The target is a DUF4279 domain-containing protein from Gammaproteobacteria, or possibly one domain of it. The site spans strands carrying Arg9, Tyr11, Tyr13, Gln35, Tyr101 and Tyr131, along with loops carrying Thr7, Arg45, Glu58 and Arg64.

Target sequence: MASPPLTTREYAYFKVFGEGSCEPVTSILNIKPSQCWSEGDLDSRRNKPRRSMFWALESGLDDREPIENHISKLLGALEAKSNELAKLKDKYKILIQCVGYFPASEHGLHLPASTLNTLAKLKLAIDYDFYFVSDYEHELD

The binder is an antibody Fv, and it starts as: VH: EVQLVESGGGLVQPGGSLRLSCAASGFTYTNPVYHWVRQAPGKGLEWVAATYTGRGSTTYADSVKGRFTISADTSKNTAYLQMNSLRAEDTAVYYCARSDYFPDYFFEYWGQGTLVTVSS VL: DIQMTQSPSSLSASVGDRVTITCRASQSIYKFLAWYQQKPGKAPKLLIYSASSLQSGVPSRFSGSRSGTDFTLTISSLQPEDFATYYCQQYNNGFTFGQGTKVEIK

Computed backbone of the complex, before any changes:
């Protein structure tokens, strides 16, 4: 019998964050964001104003796809935007955010040389938050 | 202040088609995810389909793949469910649900539902 | 596919009782679980997201917790308006509801 299926959730998104309004980011990039808010907008879940602006573009891929594929998809959308990205860096922080939830105590990440070269040309940093199943095994009432 | 209103339900014969609409009003978010969730009489909730208007993709439950098509017209703030090749087991109240929560898309807002009856 | 198994299917309790409803996932879903309340003839209403985060406007007597693949909705002191059916729903991979738990007030 096959082992029970292992569940992974992993994804990436391009994010812009900092002070002020998120609307200039849409205008500069000419890209519709997946999510955005401006500094001071109401965070309805906390019922408090947002302390900073946020602008995010998802890859559009299923969260079962490897992070490498999410990154490649995002870079495809951003590769022609080198000048626009440079303008954003004058006012905002920008990066590719990676997030992973993994069923084992270890997980590898592969970035081919072409992906690394594109990140370097666009001067984009990657940030990651990885979580493993052991982080949740001992939460009790 | 925010509202989702479904329409387009009714009685249809097996093999027939219906198109459901979900009109959204009062929302300020630009890139919602719309879901359709159905509930057969006396039964539980079943997720049917989602359209991710920000990233431009759709997903479907296996039970409806190939027969149902979800779409949205963001200029009209309206989501649609085109239901083809209807079967008796598709009889249900169909709810529109919406998520403005990035990136986890659970069902924050719900309409009141529209009844679809598939019967001879 | 991720299956969600709720227990019990139904229960009866008195006003003021502590009520516990459980939901088990067939595989790891981490924190990606929501709880909904549905009253007869009405649409569901979100109570809890991310296993334990209380939705705005939901009374503090509702709480959620997780241990591994077991999730619990607790009503600390049952009120007459809490008569309803409760559903868990995973959103780790796809969207799957449990079969529901009907809570009746004695």

Binder residues are marked HC (heavy chain) or LC (light chain), unmarked residues are the target's, and numbering runs sequentially along each chain. Every structure and effect here comes from computational prediction, not measurement. Each variant is compared with the parent sequence, the best design up to that point, and only improvements are carried forward.

In CDR-H1, HC Asn31 hydrogen-bonds to the Pro33 backbone and rests against Ser34. Can HC N31S be regarded as beneficial for engaging the target?

No, it is predicted to be highly detrimental, and the model cannot place the binder reliably. Serine may be too short to hold this contact in the starting design.

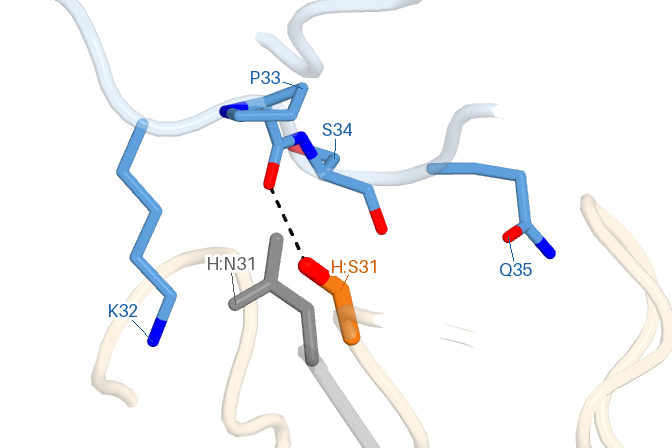
HC N31S near Lys32, Pro33, Ser34 and Gln35, with the old side chain gray, the new one orange and target residues blue. Here and below, any dashes link polar atoms that lie close in one sampled model; the text follows the consensus of the predictions, so the two can differ.

HC Asn31 meets Pro33 and Ser34, HC Pro32 has no steady partner, and HC Tyr101 in CDR-H3 lies against Arg45. Is binding tighter or looser after HC N31S, P32G and Y101E together?

Much looser, by prediction, again with no dependable pose. Glycine could slacken the loop, but the serine change is costly even alone, so blame cannot be divided.

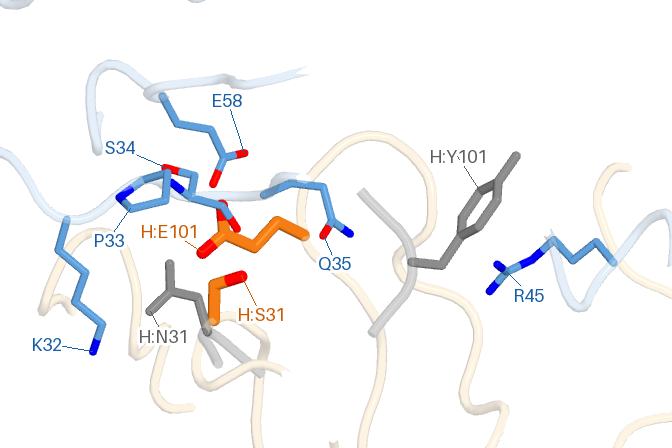
HC N31S and Y101E overlaid on the parent's pose, near Pro33, Ser34 and Arg45.

LC Asn93 in CDR-L3 leans on Arg64. Is the LC N93T variant a poorer binder than the parent sequence?

Yes, a poorer one in the model. Threonine's branched side chain might crowd the loop, though the pose is too uncertain to tell.

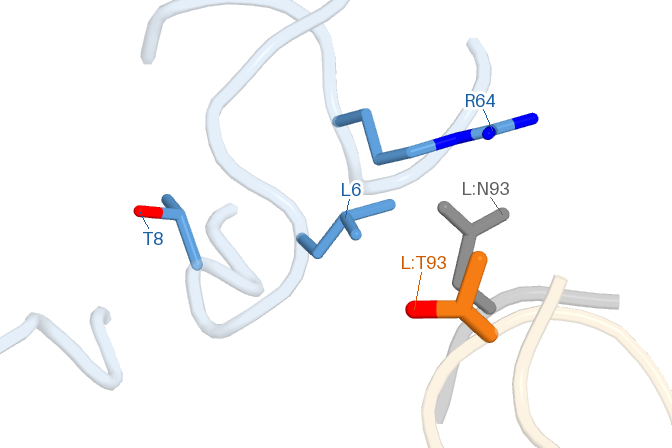
LC N93T near Leu6, Thr8 and Arg64.

HC Asn31 touches Pro33 and Ser34, HC Tyr101 touches Arg45, and LC Gln55 in CDR-L2 makes no lasting contact. What impact do HC N31S, HC Y101E and LC Q55L have together?

Predicted binding strength increases, and this variant becomes the parent sequence. HC Glu101 forms salt bridges with Arg45, Arg46 and Arg50 and rests on Trp37, despite the like charge of nearby Asp43. HC Ser31 bonds to the Pro33 and Ser34 backbone, and LC Leu55 meets Arg45. An acid plausibly suits this arginine cluster, but no change can be credited alone, and both HC changes also appear in a variant that fares badly.

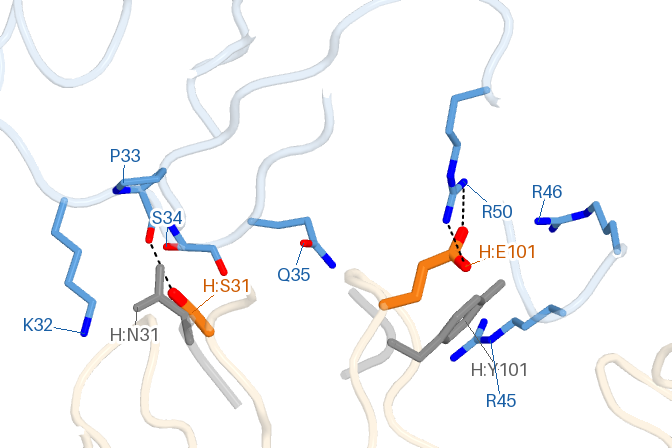
HC Y101E and N31S with Pro33, Ser34, Arg45, Arg46 and Arg50.

LC Asn92 in CDR-L3 only grazes Thr7 and Arg9. Would LC N92F be a gain or a loss for binding?

A predicted gain, and the change is kept. The ring settles against Thr8, Arg9 and Tyr101, while LC Tyr30 picks up contacts with Tyr131 and Val133. Phenylalanine probably covers surface that the small amide leaves open.

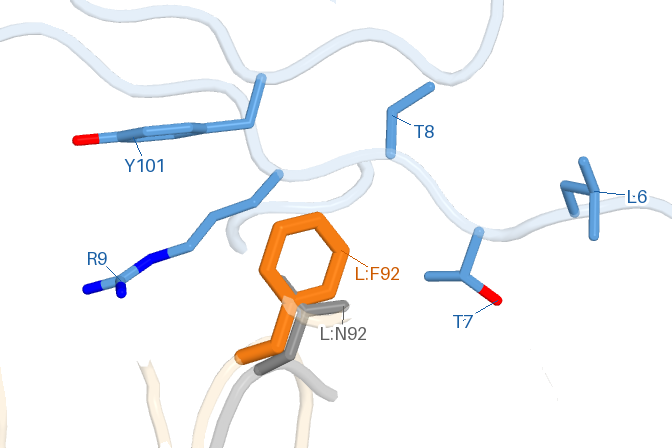
LC N92F with Thr7, Thr8, Arg9 and Tyr101.

HC Phe102 in CDR-H3 nestles among Tyr11, Tyr13, Gln35 and Glu58. How is the effect of HC F102Q best characterised?

Very unfavourable: modelled binding suffers greatly. Glutamine bonds to Asp63 but leaves Tyr13 and Gln35, and the salt bridges from HC Arg55 to Glu58 and HC Asp104 to Arg9 disappear. A flexible polar chain seems a poor substitute for a ring beside these tyrosines.

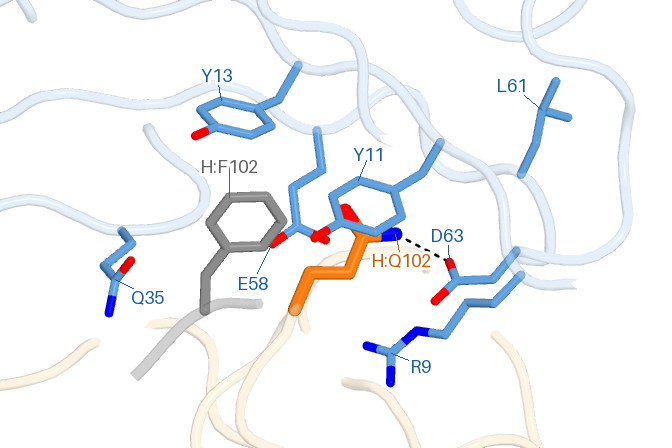
HC F102Q with Tyr11, Tyr13, Gln35, Glu58 and Asp63.

LC Phe92 lies against Thr8, Arg9 and Tyr101. Is LC F92R beneficial?

No, it is expected to be detrimental. Arginine bonds to the Thr7 and Tyr101 backbone but gives up the packing on Arg9 and Tyr101. Those bonds apparently cannot replace the ring, and a positive charge near Arg9 may add to the cost.

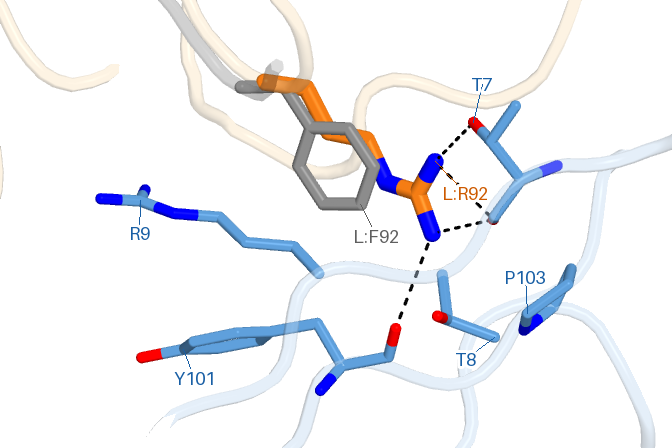
LC F92R with Thr7, Thr8, Arg9 and Tyr101.

HC Asp104 in CDR-H3 forms a salt bridge with Arg9. Tighter or looser binding after HC D104E?

Neither, really, in the prediction, so aspartate stays. The longer acid loses that bridge, while its backbone bonds to Arg45, which suggests the bridge is not essential.

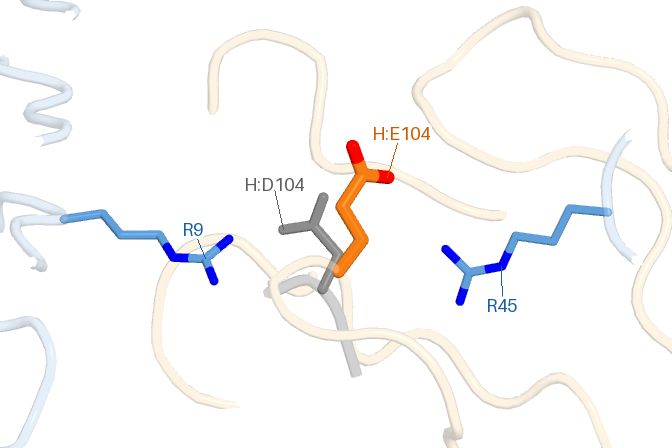
HC D104E with Arg9 and Arg45.

LC Ser28 in CDR-L1 just brushes Val133. Does LC S28W make a poorer binder than the parent sequence?

No, it is predicted to be a better binder, and it becomes the new parent. Tryptophan spreads over the target's Tyr101, Phe102, Pro103, Tyr131, Phe132 and Val133. Covering this hydrophobic patch likely outweighs the hydrogen bonds that LC Tyr30 loses to the target's backbone.

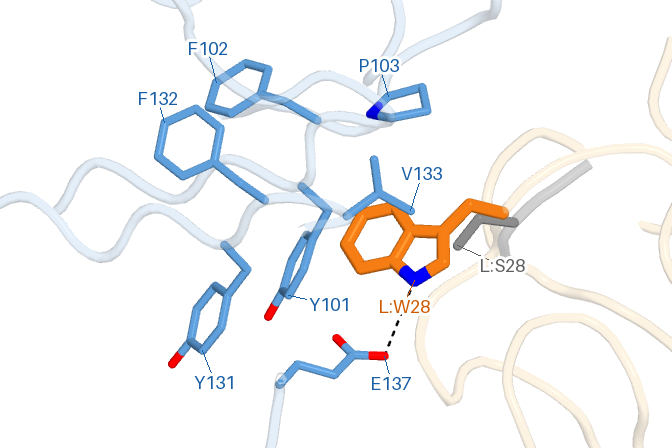
LC S28W with the target's Tyr101, Phe102, Pro103, Tyr131, Phe132 and Val133.

HC Gly54 in CDR-H2 skims Ser34, HC Phe102 now contacts Tyr11, Tyr13, Gln35, Phe54 and Glu58, and framework LC Tyr49 lightly touches Arg45 and Arg46. What is the impact of combining HC G54F, HC F102L and LC Y49P?

Computed binding strength decreases. HC Phe54 reaches Ser34 and Glu58, but HC Leu102 loses Tyr11, Tyr13 and the target's Phe54, and LC Pro49 holds no steady contact. The lost aromatic packing is one possible cause, and proline in the framework is another.

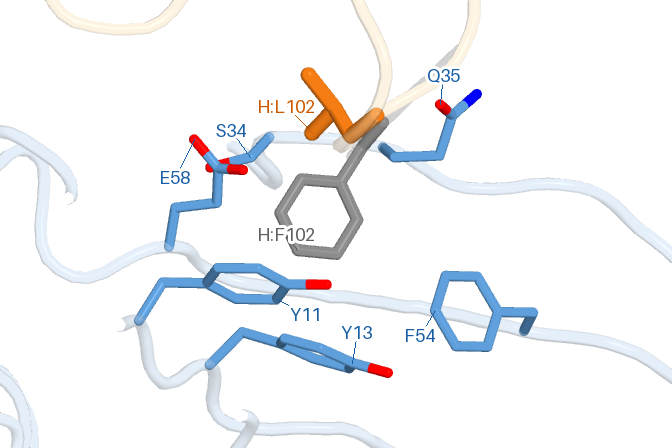
HC F102L with Tyr11, Tyr13, Gln35, Phe54 and Glu58.

HC Ser31 now sits only lightly against Lys32, Pro33 and Ser34. Would HC S31G be a gain or a loss?

A large predicted loss. Glycine scarcely reaches Ser34, the pose shifts, and HC Arg55 loses its salt bridge to Glu58. Serine's faint contacts do not explain so big an effect; added loop flexibility might.

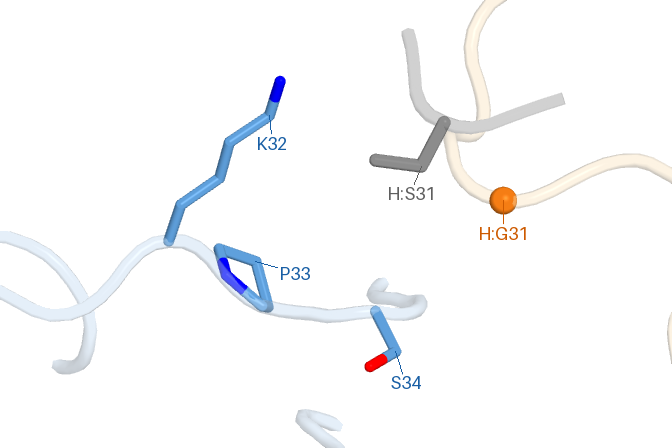
HC S31G with Lys32, Pro33 and Ser34.

HC Phe102 rests on Tyr11, Tyr13, Gln35, Phe54 and Glu58. How would one characterise HC F102Y?

Neutral: modelled binding is essentially unaltered, and phenylalanine remains. Tyrosine loses Phe54 but keeps Tyr11, Tyr13, Glu58 and a backbone bond to Gln35. The ring appears to be what counts, with the hydroxyl tolerated.

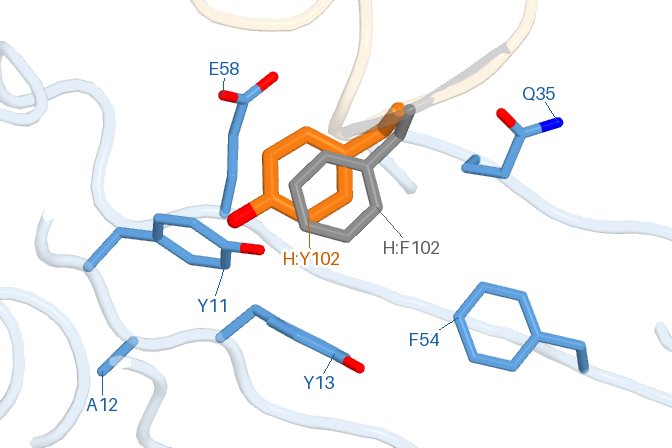
HC F102Y with Tyr11, Tyr13, Gln35, Phe54 and Glu58.

LC Asn93 now hydrogen-bonds to Thr7 and the Thr8 backbone while touching Arg64. Can LC N93S be regarded as beneficial?

No, it is predicted to be inconsequential and is not kept. Serine makes only glancing contact with Thr7 and Arg64, so those bonds seem to add little. Threonine's earlier cost may reflect its branching or the different parent.

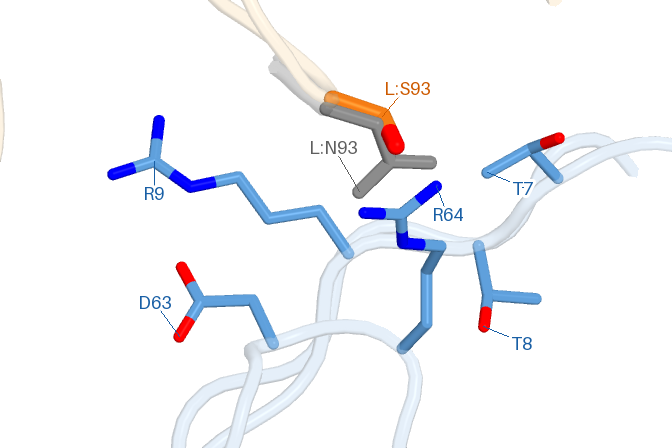
LC N93S with Thr7, Thr8 and Arg64.

LC Leu55 is by now barely in contact with Arg45. Is binding tighter or looser after LC L55D?

Neither, according to the model, so leucine stays. Aspartate gains a salt bridge with Arg45, but HC Glu101 loses its packing there and its bridge to Arg50. The two acids may be competing for the same cluster.

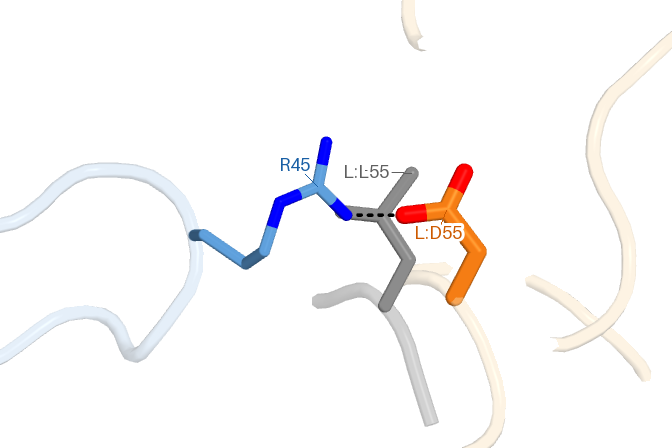
LC L55D with Arg45.

LC Phe92 packs against Thr8, Arg9 and Tyr101. Is the LC F92N variant a poorer binder than the parent sequence?

Yes, it is predicted to be poorer. Asparagine hardly reaches Thr7 and Arg9, LC Trp28 loses Tyr131, and LC Asn93 loses its bond to Thr8. The ring evidently still matters with tryptophan present, perhaps partly by bracing its neighbours.

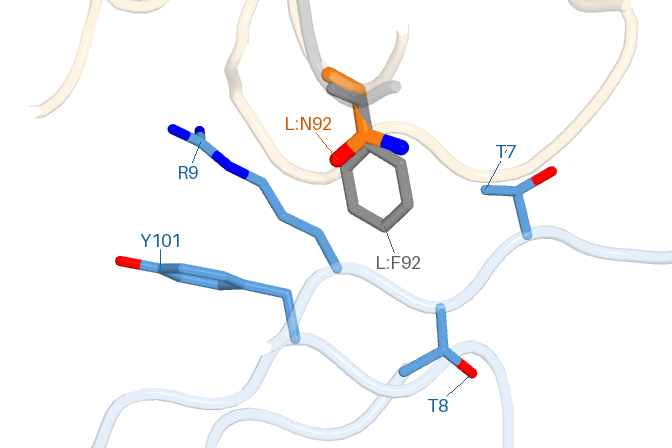
LC F92N with Thr7, Thr8, Arg9 and Tyr101.

The best design overall carries HC N31S and Y101E with LC S28W, Q55L and N92F. It is predicted to bind far better than the starting design, with a confidently modelled interface.

Its sequence is: VH: EVQLVESGGGLVQPGGSLRLSCAASGFTYTSPVYHWVRQAPGKGLEWVAATYTGRGSTTYADSVKGRFTISADTSKNTAYLQMNSLRAEDTAVYYCARSDEFPDYFFEYWGQGTLVTVSS VL: DIQMTQSPSSLSASVGDRVTITCRASQWIYKFLAWYQQKPGKAPKLLIYSASSLLSGVPSRFSGSRSGTDFTLTISSLQPEDFATYYCQQYFNGFTFGQGTKVEIK

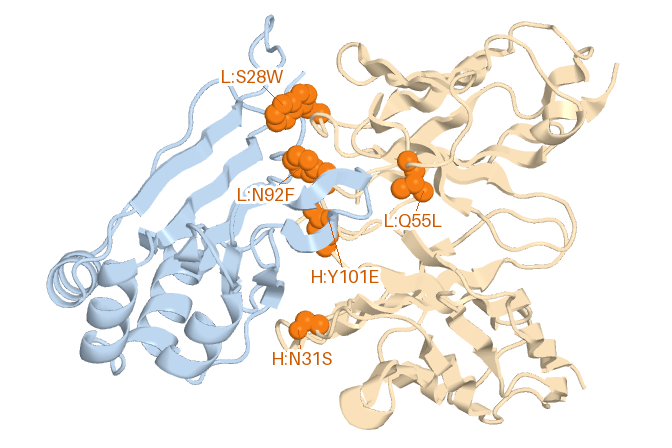
The whole final complex, with the target pale blue, the binder pale orange and side chains that differ from the start as orange spheres.

What, then, does this target want from a binder? The predictions favor aromatic side chains at three positions: tryptophan at LC 28 over the patch around Tyr101 and Tyr131, phenylalanine at LC 92 against Thr8, Arg9 and Tyr101, and phenylalanine or tyrosine at HC 102 beside Tyr11 and Tyr13. They also support glutamate at HC 101 facing Arg45, Arg46 and Arg50, though it helps only as part of a combination, and another acid at LC 55 adds nothing. HC 104 accepts either acid, and LC 93 tolerates serine.

The predictions argue against trading the rings at LC 92 or HC 102 for flexible polar side chains, even when new hydrogen bonds form. They also disfavor glycine at HC 31, where serine works only in some backgrounds, and threonine at LC 93 in the starting design.